Target, bacterial holo-[acyl-carrier-protein] synthase: MVCGIGTDVVEILRIKKSCLRFGRRFLERVFTPNEIKYCQGKKRSYEHLAARFAAKEAVLKAFGVGWPIISLKNIEIVNDPITGSPEIQLYGRAKYVADSIQAHTIFITLSHSEHFATAFAVATKKVGY

Starting minibinder: DDEEDEDGENGNDPLTREIRRFTRPPARPMTEEEFSRAVEKLRSQFTEEDLAVIRRMYEAQQQ

Backbone model:
Amino acid sequence: MVCGIGTDVVEILRIKKSCLRFGRRFLERVFTPNEIKYCQGKKRSYEHLAARFAAKEAVLKAFGVGWPIISLKNIEIVNDPITGSPEIQLYGRAKYVADSIQAHTIFITLSHSEHFATAFAVATKKVGY
Amino acid sequence: DDEEDEDGENGNDPLTREIRRFTRPPARPMTEEEFSRAVEKLRSQFTEEDLAVIRRMYEAQQQ
């Protein structure tokens, strides 16, 4: 049973400019240590960071809430080490909100083009789906 | 080195303002093609009833 969806589109250059302007403070405010490590290991690191930003925003929209009510670090994108498929891990207030709306499973897709990263999230009440 | 979180409590520092600007609004709406491609990647996870709900929610958000 679908209880929410979210979409988001992020300009990759905007992420790059924020990283250049604020350095590690921007990264650490928005991304988990695992996300930073994963993305910085990729050739197109800013594309991967932008996609994760879009994913966090898409999840928040699926929950019907937004930053700063829920910290962006409370929504972590974790990639399957074999397939590379993205999955969502929730912490803190994000976990609490998901539980309160019975969003037991969150599906996520990420994509990027030359200029934009996109994300689509579906929050569902189905357990173990 | 987590003291910056407390500096952001009033929300006026340059970093907090930059993050707020990213979260409102998106760079642009997702196109129909982008949405359709995204849904196709997840299609096997959903019933036709679920897919109809997803489509309806997407259309409501475009208004």

All structures and binding effects described here were computed rather than measured, and remain predictions however plausible they seem.

## Round 1: I19L/M30Q

With I19L/M30Q, the design underperformed the starting binder in silico and was dropped. In the binder's first helix, Ile19 had lain against target Phe26, Arg29, Val30 and Trp67; leucine, branched differently, lost Val30. Gln30, in the following loop, still met target Thr7 but was more polar than methionine. Either replacement could have weakened the hydrophobic fit.

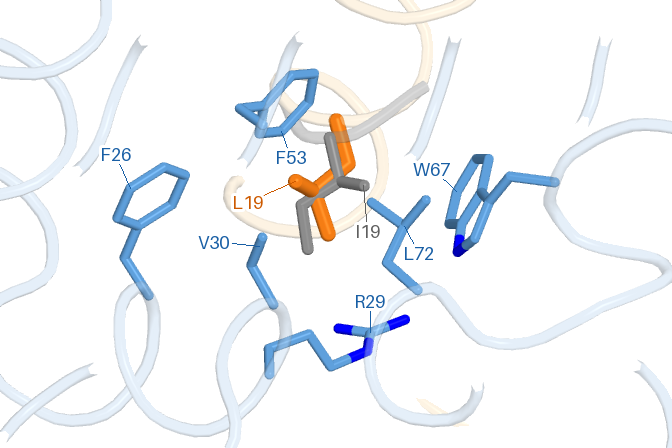
I19L near target Phe26, Arg29, Val30 and Trp67, with the old side chain gray, the new one orange and target residues blue. Dashes in these pictures mark polar contacts in a single prediction; the text counts only contacts that most of the models share.

## Round 2: F46A/M57L

F46A/M57L made the modelled interaction much weaker, so the starting design remained the running best. The binder's loop residue Phe46 had covered Phe107, Val122 and Thr124 on the target's strands, which alanine could not reach. In the third helix, Leu57 kept target Gly4 and Ile5 but lost Val2. Removing the ring was probably the greater cost.

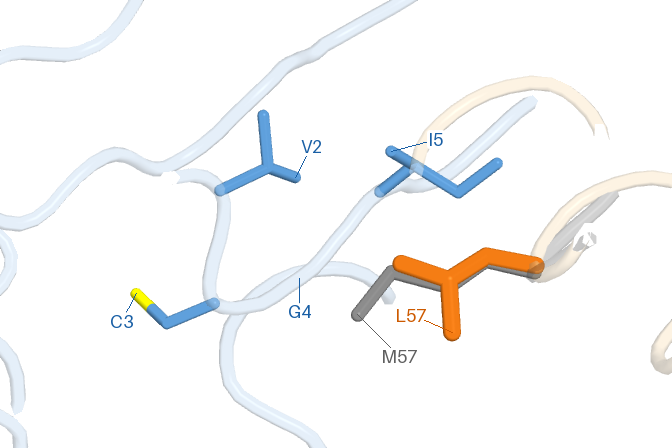
M57L beside target Val2, Gly4 and Ile5.

## Round 3: D1S/F22M

The D1S/F22M design was predicted to bind better and became the running best. Binder residue 1 made no lasting target contact in either form. In the first helix, Met22 retained phenylalanine's contacts with target Arg14, Ile15, Phe26 and Phe53, giving up Ser18. A flexible hydrophobic chain may have suited this site better than a rigid ring, though its effect was not isolated.

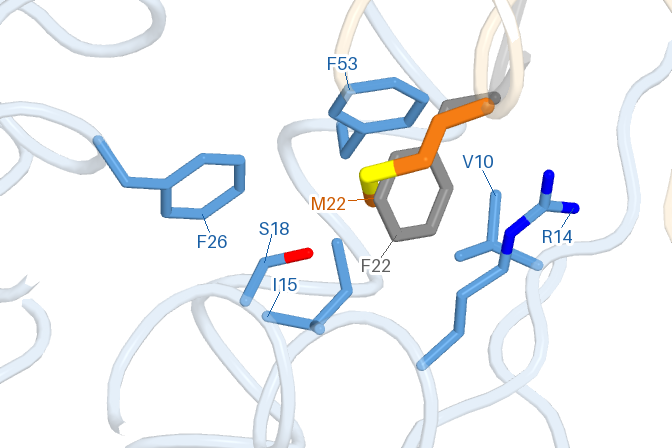
F22M among target Arg14, Ile15, Ser18, Phe26 and Phe53.

## Round 4: E4D/Q61M

E4D/Q61M left predicted binding essentially unchanged and was not kept. Binder residue 4 stayed free of the target. Near the end of the third helix, Gln61 had hydrogen-bonded to the backbone of target Ile5, whereas methionine rested against Ile5 and Thr7. The new packing may have compensated for the lost bond.

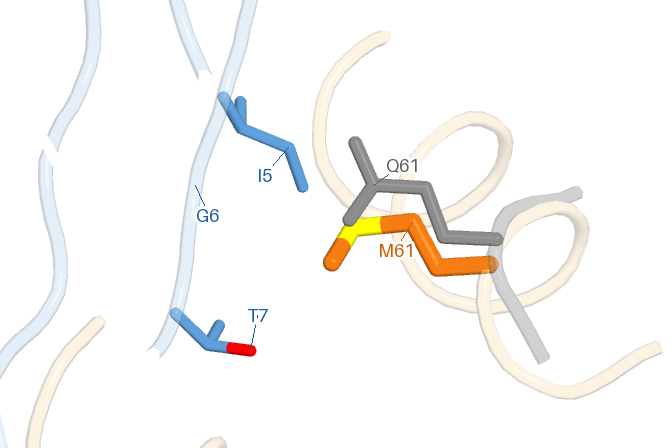
Q61M next to target Ile5 and Thr7.

## Round 5: E4D/F46V/D50K

After E4D/F46V/D50K, the modelled interface deteriorated sharply, and the running best stood. Binder Val46 reached target Phe107 but no longer Val122 or Thr124. Lys50 touched target Val2 as aspartate had, and Asp4 remained unengaged. As in round 2, a smaller residue 46 accompanied a large loss, suggesting a need for bulk, although the charge reversal at 50 may have contributed.

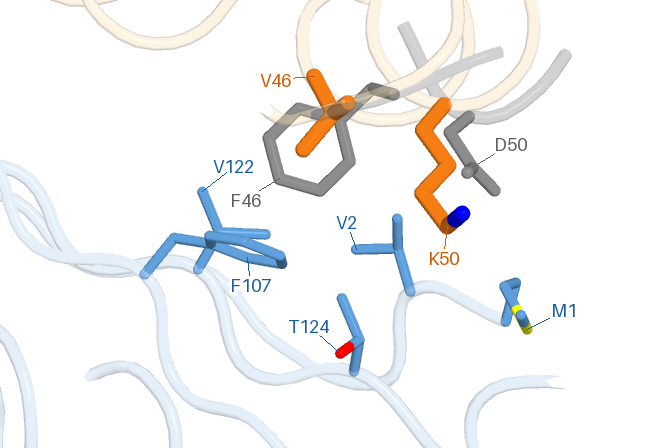
F46V and D50K with target Val2, Phe107, Val122 and Thr124.

## Round 6: E4D/R21E/M57K

E4D/R21E/M57K performed about as well as the running best in silico and was set aside. Binder Arg21 had sat near the like-charged target Arg14; glutamate removed that pairing but only grazed Arg14. Binder Lys57 preserved methionine's contacts with target Val2, Gly4 and Ile5, presumably through its long hydrocarbon stem. Asp4 again contributed no contact.

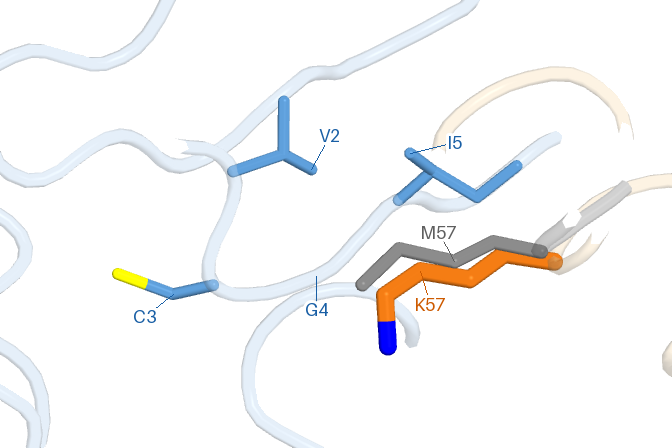
M57K alongside target Val2, Gly4 and Ile5.

## Round 7: A27E/A38P

The A27E/A38P design was predicted to bind far worse and was discarded. The binder's loop residue Ala27 had formed a backbone-to-backbone hydrogen bond with target Val9 and nestled against Val9, Val10 and Phe116. Glutamate lost all of this and brought negative charge near target Glu11. Binder Pro38 added contact with target Thr109 while keeping Phe120, but proline lacks a backbone NH and may have distorted the second helix.

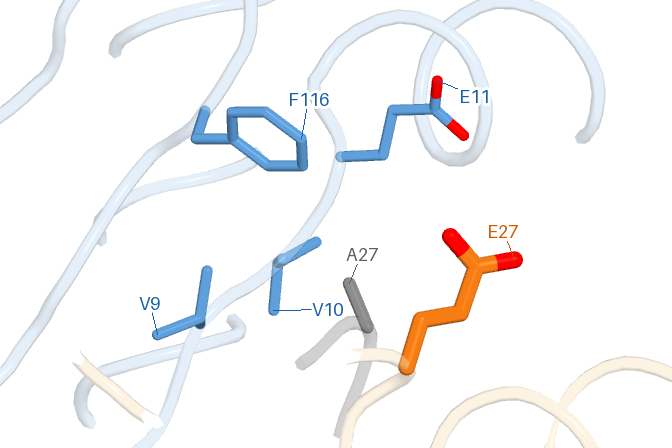
A27E near target Val9, Val10, Glu11 and Phe116.

## Round 8: R21E/M30K/D50M

R21E/M30K/D50M underperformed badly in silico, leaving the running best in place. Binder Lys30 still touched target Thr7 but lay near the positive target Lys61, and nearby binder Ala27 lost its backbone bond to Val9. Met50 kept contact with target Val2, and Glu21 again only brushed Arg14. Since R21E had been tolerated in round 6, repulsion dislodging the loop was a plausible explanation, though D50M could not be excluded.

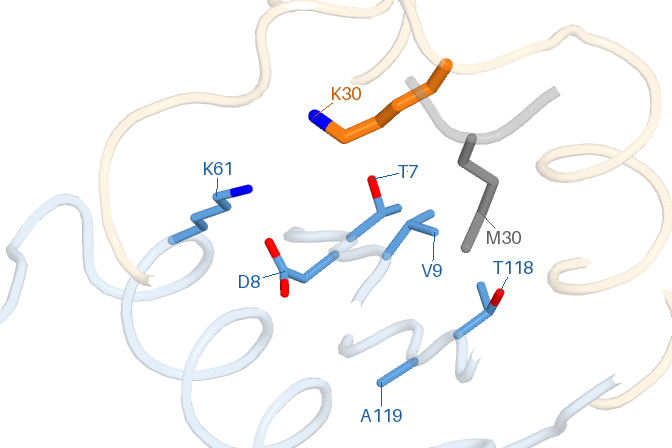
M30K with target Thr7, Val9 and Lys61.

## Round 9: E4Q/A38M/Q61F

E4Q/A38M/Q61F weakened the modelled interaction and was not carried forward. Binder Ala38 had touched only target Phe120, whereas methionine also spread over Thr109, Leu110, Thr118 and Ala119. Binder Phe61 leaned on target Ile5 without glutamine's hydrogen bond, and Gln4 remained detached. The extra contacts may have reflected crowding between the second helix and the target's strands.

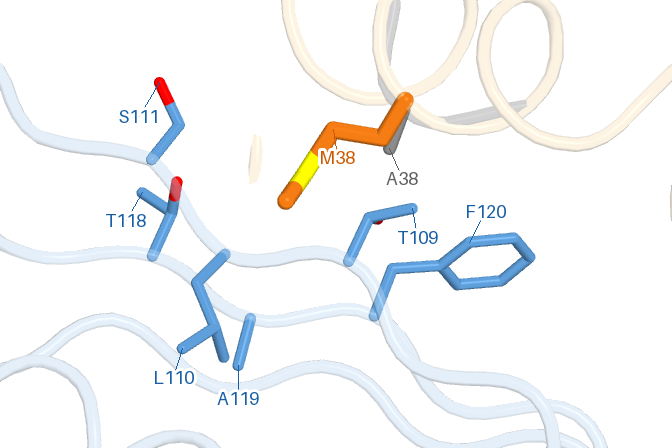
A38M against target Thr109, Leu110, Thr118, Ala119 and Phe120.

## Round 10: T23R/Q45N/Y58F

With T23R/Q45N/Y58F, the modelled interface improved, giving a new running best. In the binder's first helix, Thr23 had touched target Phe53 and Glu57. Arginine left Phe53 but formed a salt bridge with Glu57, hydrogen-bonded to the Ile70 backbone and reached Leu72. Binder Asn45 kept target Phe107 while losing a backbone hydrogen bond involving Lys126. Binder Phe58 settled against target Thr7, where tyrosine had only skimmed Ile5. Arginine's length and charge offered the likeliest explanation, but no variant isolated it.

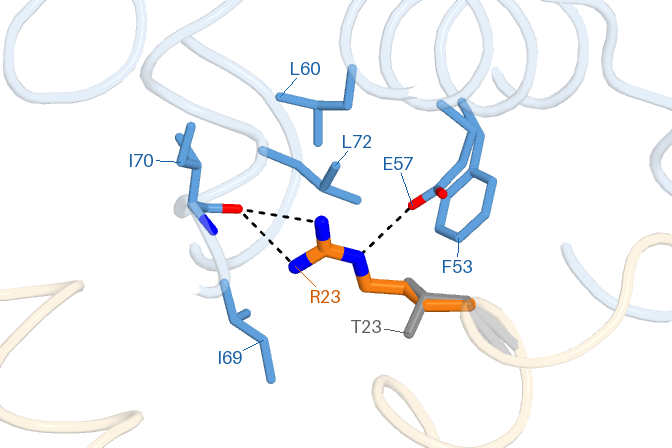
T23R with target Phe53, Glu57, Ile70 and Leu72.

## Round 11: M22I/R28V/I54L

The M22I/R28V/I54L design underperformed in silico and was dropped. Binder Ile22 kept target Ile15, Phe26 and Phe53 and exchanged packing against Arg14 for a backbone hydrogen bond, while binder Glu18 lost its salt bridge to Arg14. Val28 retained arginine's contacts with target Val9 and Phe116. In the third helix, Leu54 held target Val2 and Val122 but lost Ile5 and Phe120. Side-chain shape therefore seemed to matter beyond hydrophobicity.

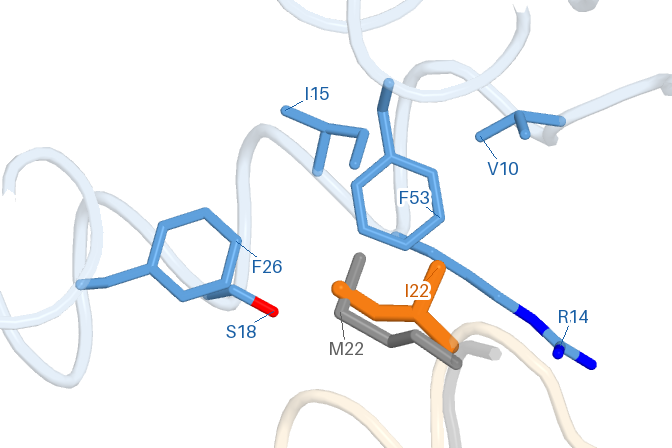
M22I among target Arg14, Ile15, Phe26 and Phe53.

## Round 12: M22Y/N45Q

M22Y/N45Q was predicted to bind worse, and both replacements were abandoned. Binder Tyr22 kept methionine's partners and added hydrogen bonds to target Ser18 and the backbones of Arg14 and Ile15. Gln45 touched target Phe107 just as asparagine had. The contacts did not explain the loss, though ring bulk and the cost of burying a hydroxyl may have outweighed the new bonds.

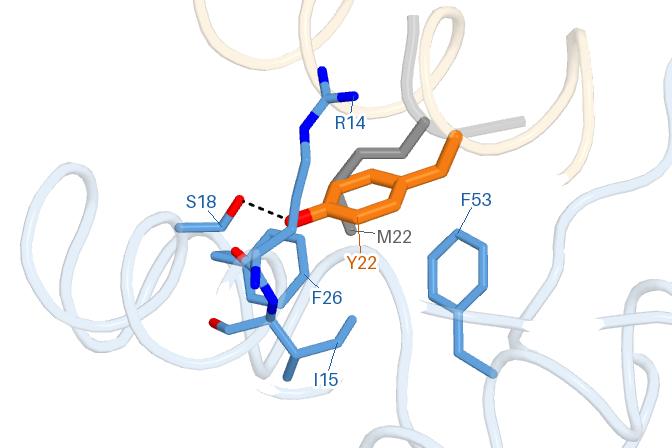
M22Y with target Arg14, Ile15, Ser18, Phe26 and Phe53.

## Round 13: E3I/F35Y/A38V

The modelled interface deteriorated with E3I/F35Y/A38V, so the running best was retained. The binder's previously unengaged residue 3 now met target Ile69. In the second helix, Tyr35 and Val38 both stayed on target Phe120, and Val38 added packing and a backbone hydrogen bond with Thr109. No lost contact accounted for the result, but enlarging residue 38 had again accompanied a decline, hinting at limited room.

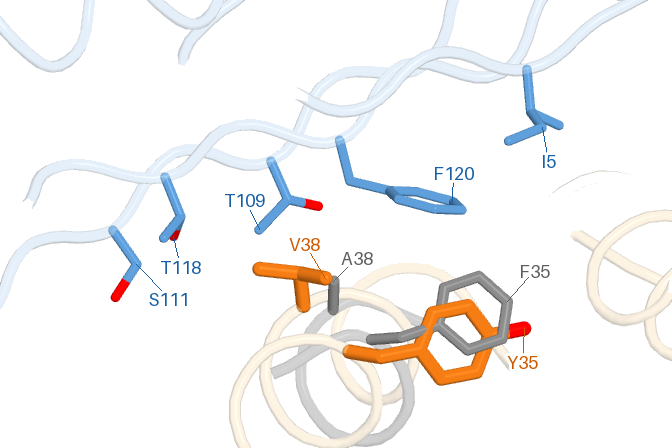
A38V and F35Y near target Thr109 and Phe120.

## Round 14: E3A/L15F/I54Q

E3A/L15F/I54Q underperformed severely in silico and was discarded. Its placement on the target was too uncertain for new contacts to be read. Binder residue 3 had been free, but Leu15 had fitted among target Phe22, Arg25, Phe26 and Arg29, and Ile54 among Val2, Ile5, Phe120 and Val122. A bulkier residue at the first site or a polar one at the second could have disrupted the fit.

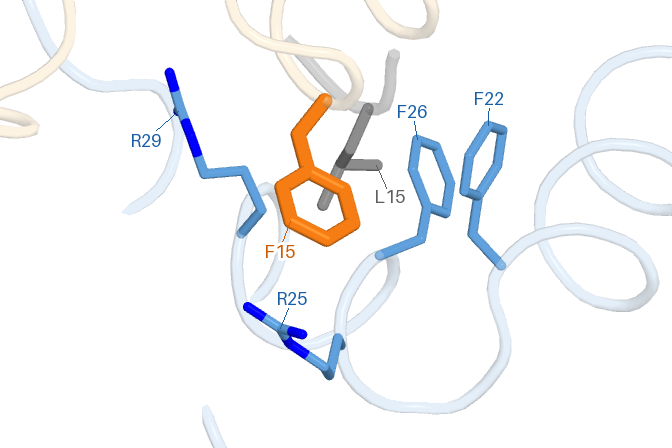
L15F with target Phe22, Arg25, Phe26 and Arg29.

## Round 15: E4D/P25H

E4D/P25H outperformed the running best in silico and took its place. Binder residue 4 remained unengaged, and His25, replacing a loop proline with no lasting target contact, only brushed target Arg14. Elsewhere, binder Phe46 gained target Val2. These contacts explained little. E4D had brought no gain in earlier combinations, so greater loop freedom without proline was a possible cause.

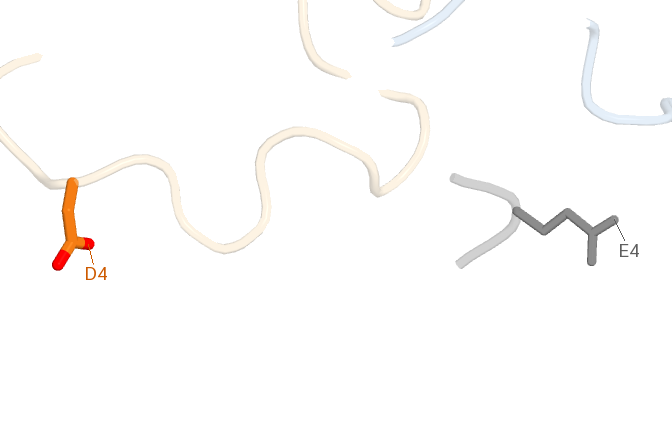
E4D, with the old binder laid onto the new pose and no target residue near enough to draw.

## Round 16: E18Y/N45S

With E18Y/N45S, the modelled interaction stayed about as strong, and neither replacement was kept. Binder Tyr18 gave up glutamate's salt bridge to target Arg14, but hydrogen-bonded to Ser18 and lay against target Ser18, Arg21 and Phe22. Binder Ser45 still touched target Phe107. Gains and losses apparently balanced.

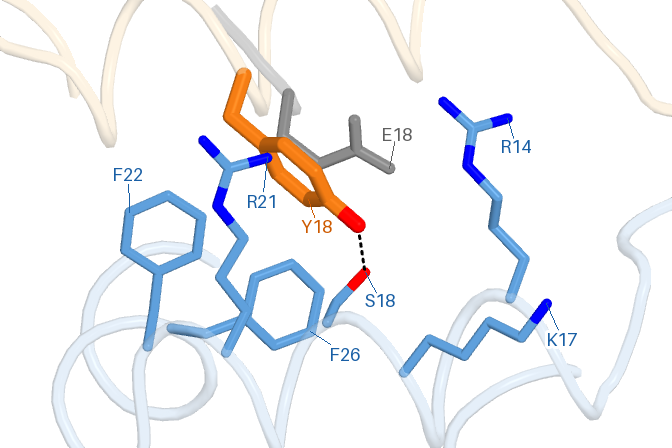
E18Y beside target Arg14, Ser18, Arg21 and Phe22.

## Round 17: M30Q/L42Y

M30Q/L42Y gave a weaker modelled interaction and was not adopted. In the binder's second helix, Leu42 had bridged target Phe107, Thr109 and Phe120. Tyrosine kept Phe107 and hydrogen-bonded to the Ile108 backbone, but lost Thr109 and Phe120, probably a poor exchange. Binder Gln30 still met target Thr7, yet it had also appeared in the weaker design of round 1 and may have shared responsibility.

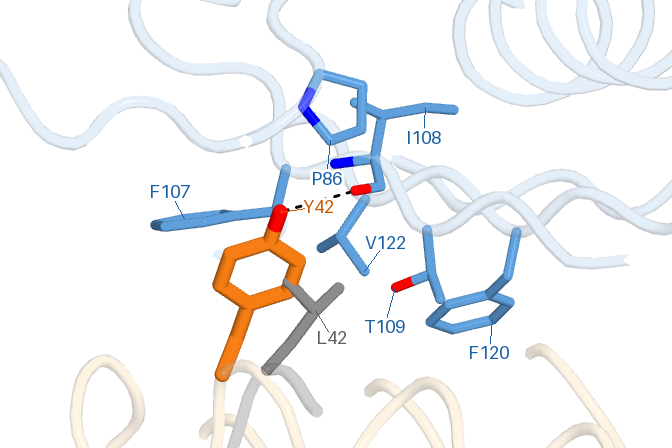
L42Y with target Phe107, Ile108, Thr109 and Phe120.

## The resulting design

The overall best came from round 15 and carried D1S/E4D/F22M/T23R/P25H/Q45N/Y58F. It had a confidently modelled interface and was predicted to bind far better than the starting design.

Final sequence: SDEDDEDGENGNDPLTREIRRMRRHPARPMTEEEFSRAVEKLRSNFTEEDLAVIRRMFEAQQQ

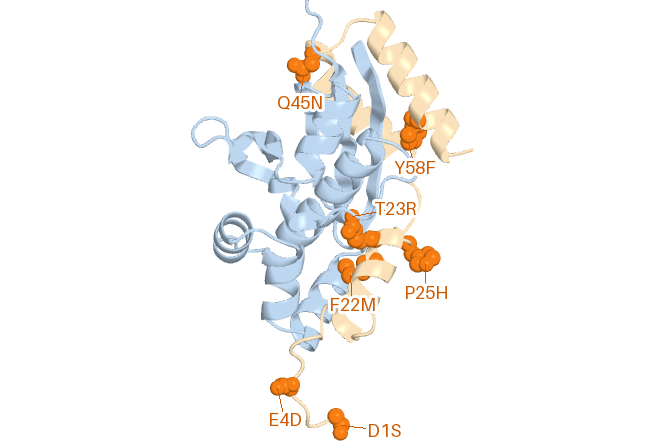
The final complex, with the target pale blue, the binder pale orange and side chains that differ from the start as orange spheres.

## What the predictions favored

Because replacements came in groups, these preferences were inferences. Against the target's helices, the predictions favored aliphatic binder residues: Leu15 and Ile19 near Phe26 and Arg29, and a flexible Met22 near Ile15 and Phe53. Beside them, the long, positive Arg23 complemented target Glu57.

In the binder's loop, they favored a small Ala27 with its backbone bonded to target Val9, and a hydrophobic Met30 against Thr7. On the target's strands, they favored Phe35, a small Ala38 and Leu42 around Phe120, a large Phe46 over Phe107 and Val122, Ile54 between Val2 and Phe120, and Phe58 at Thr7. Binder positions 18, 21, 45, 57 and 61 tolerated some variation.

The predictions argued against shrinking binder residue 46, enlarging 38, making 54 polar, or placing like charges near target Glu11 and Lys61. Replacing binder Asp50 was also suspect. Added contacts and hydrogen bonds often brought no predicted gain, so preserving a close hydrophobic fit appeared to be the better guide.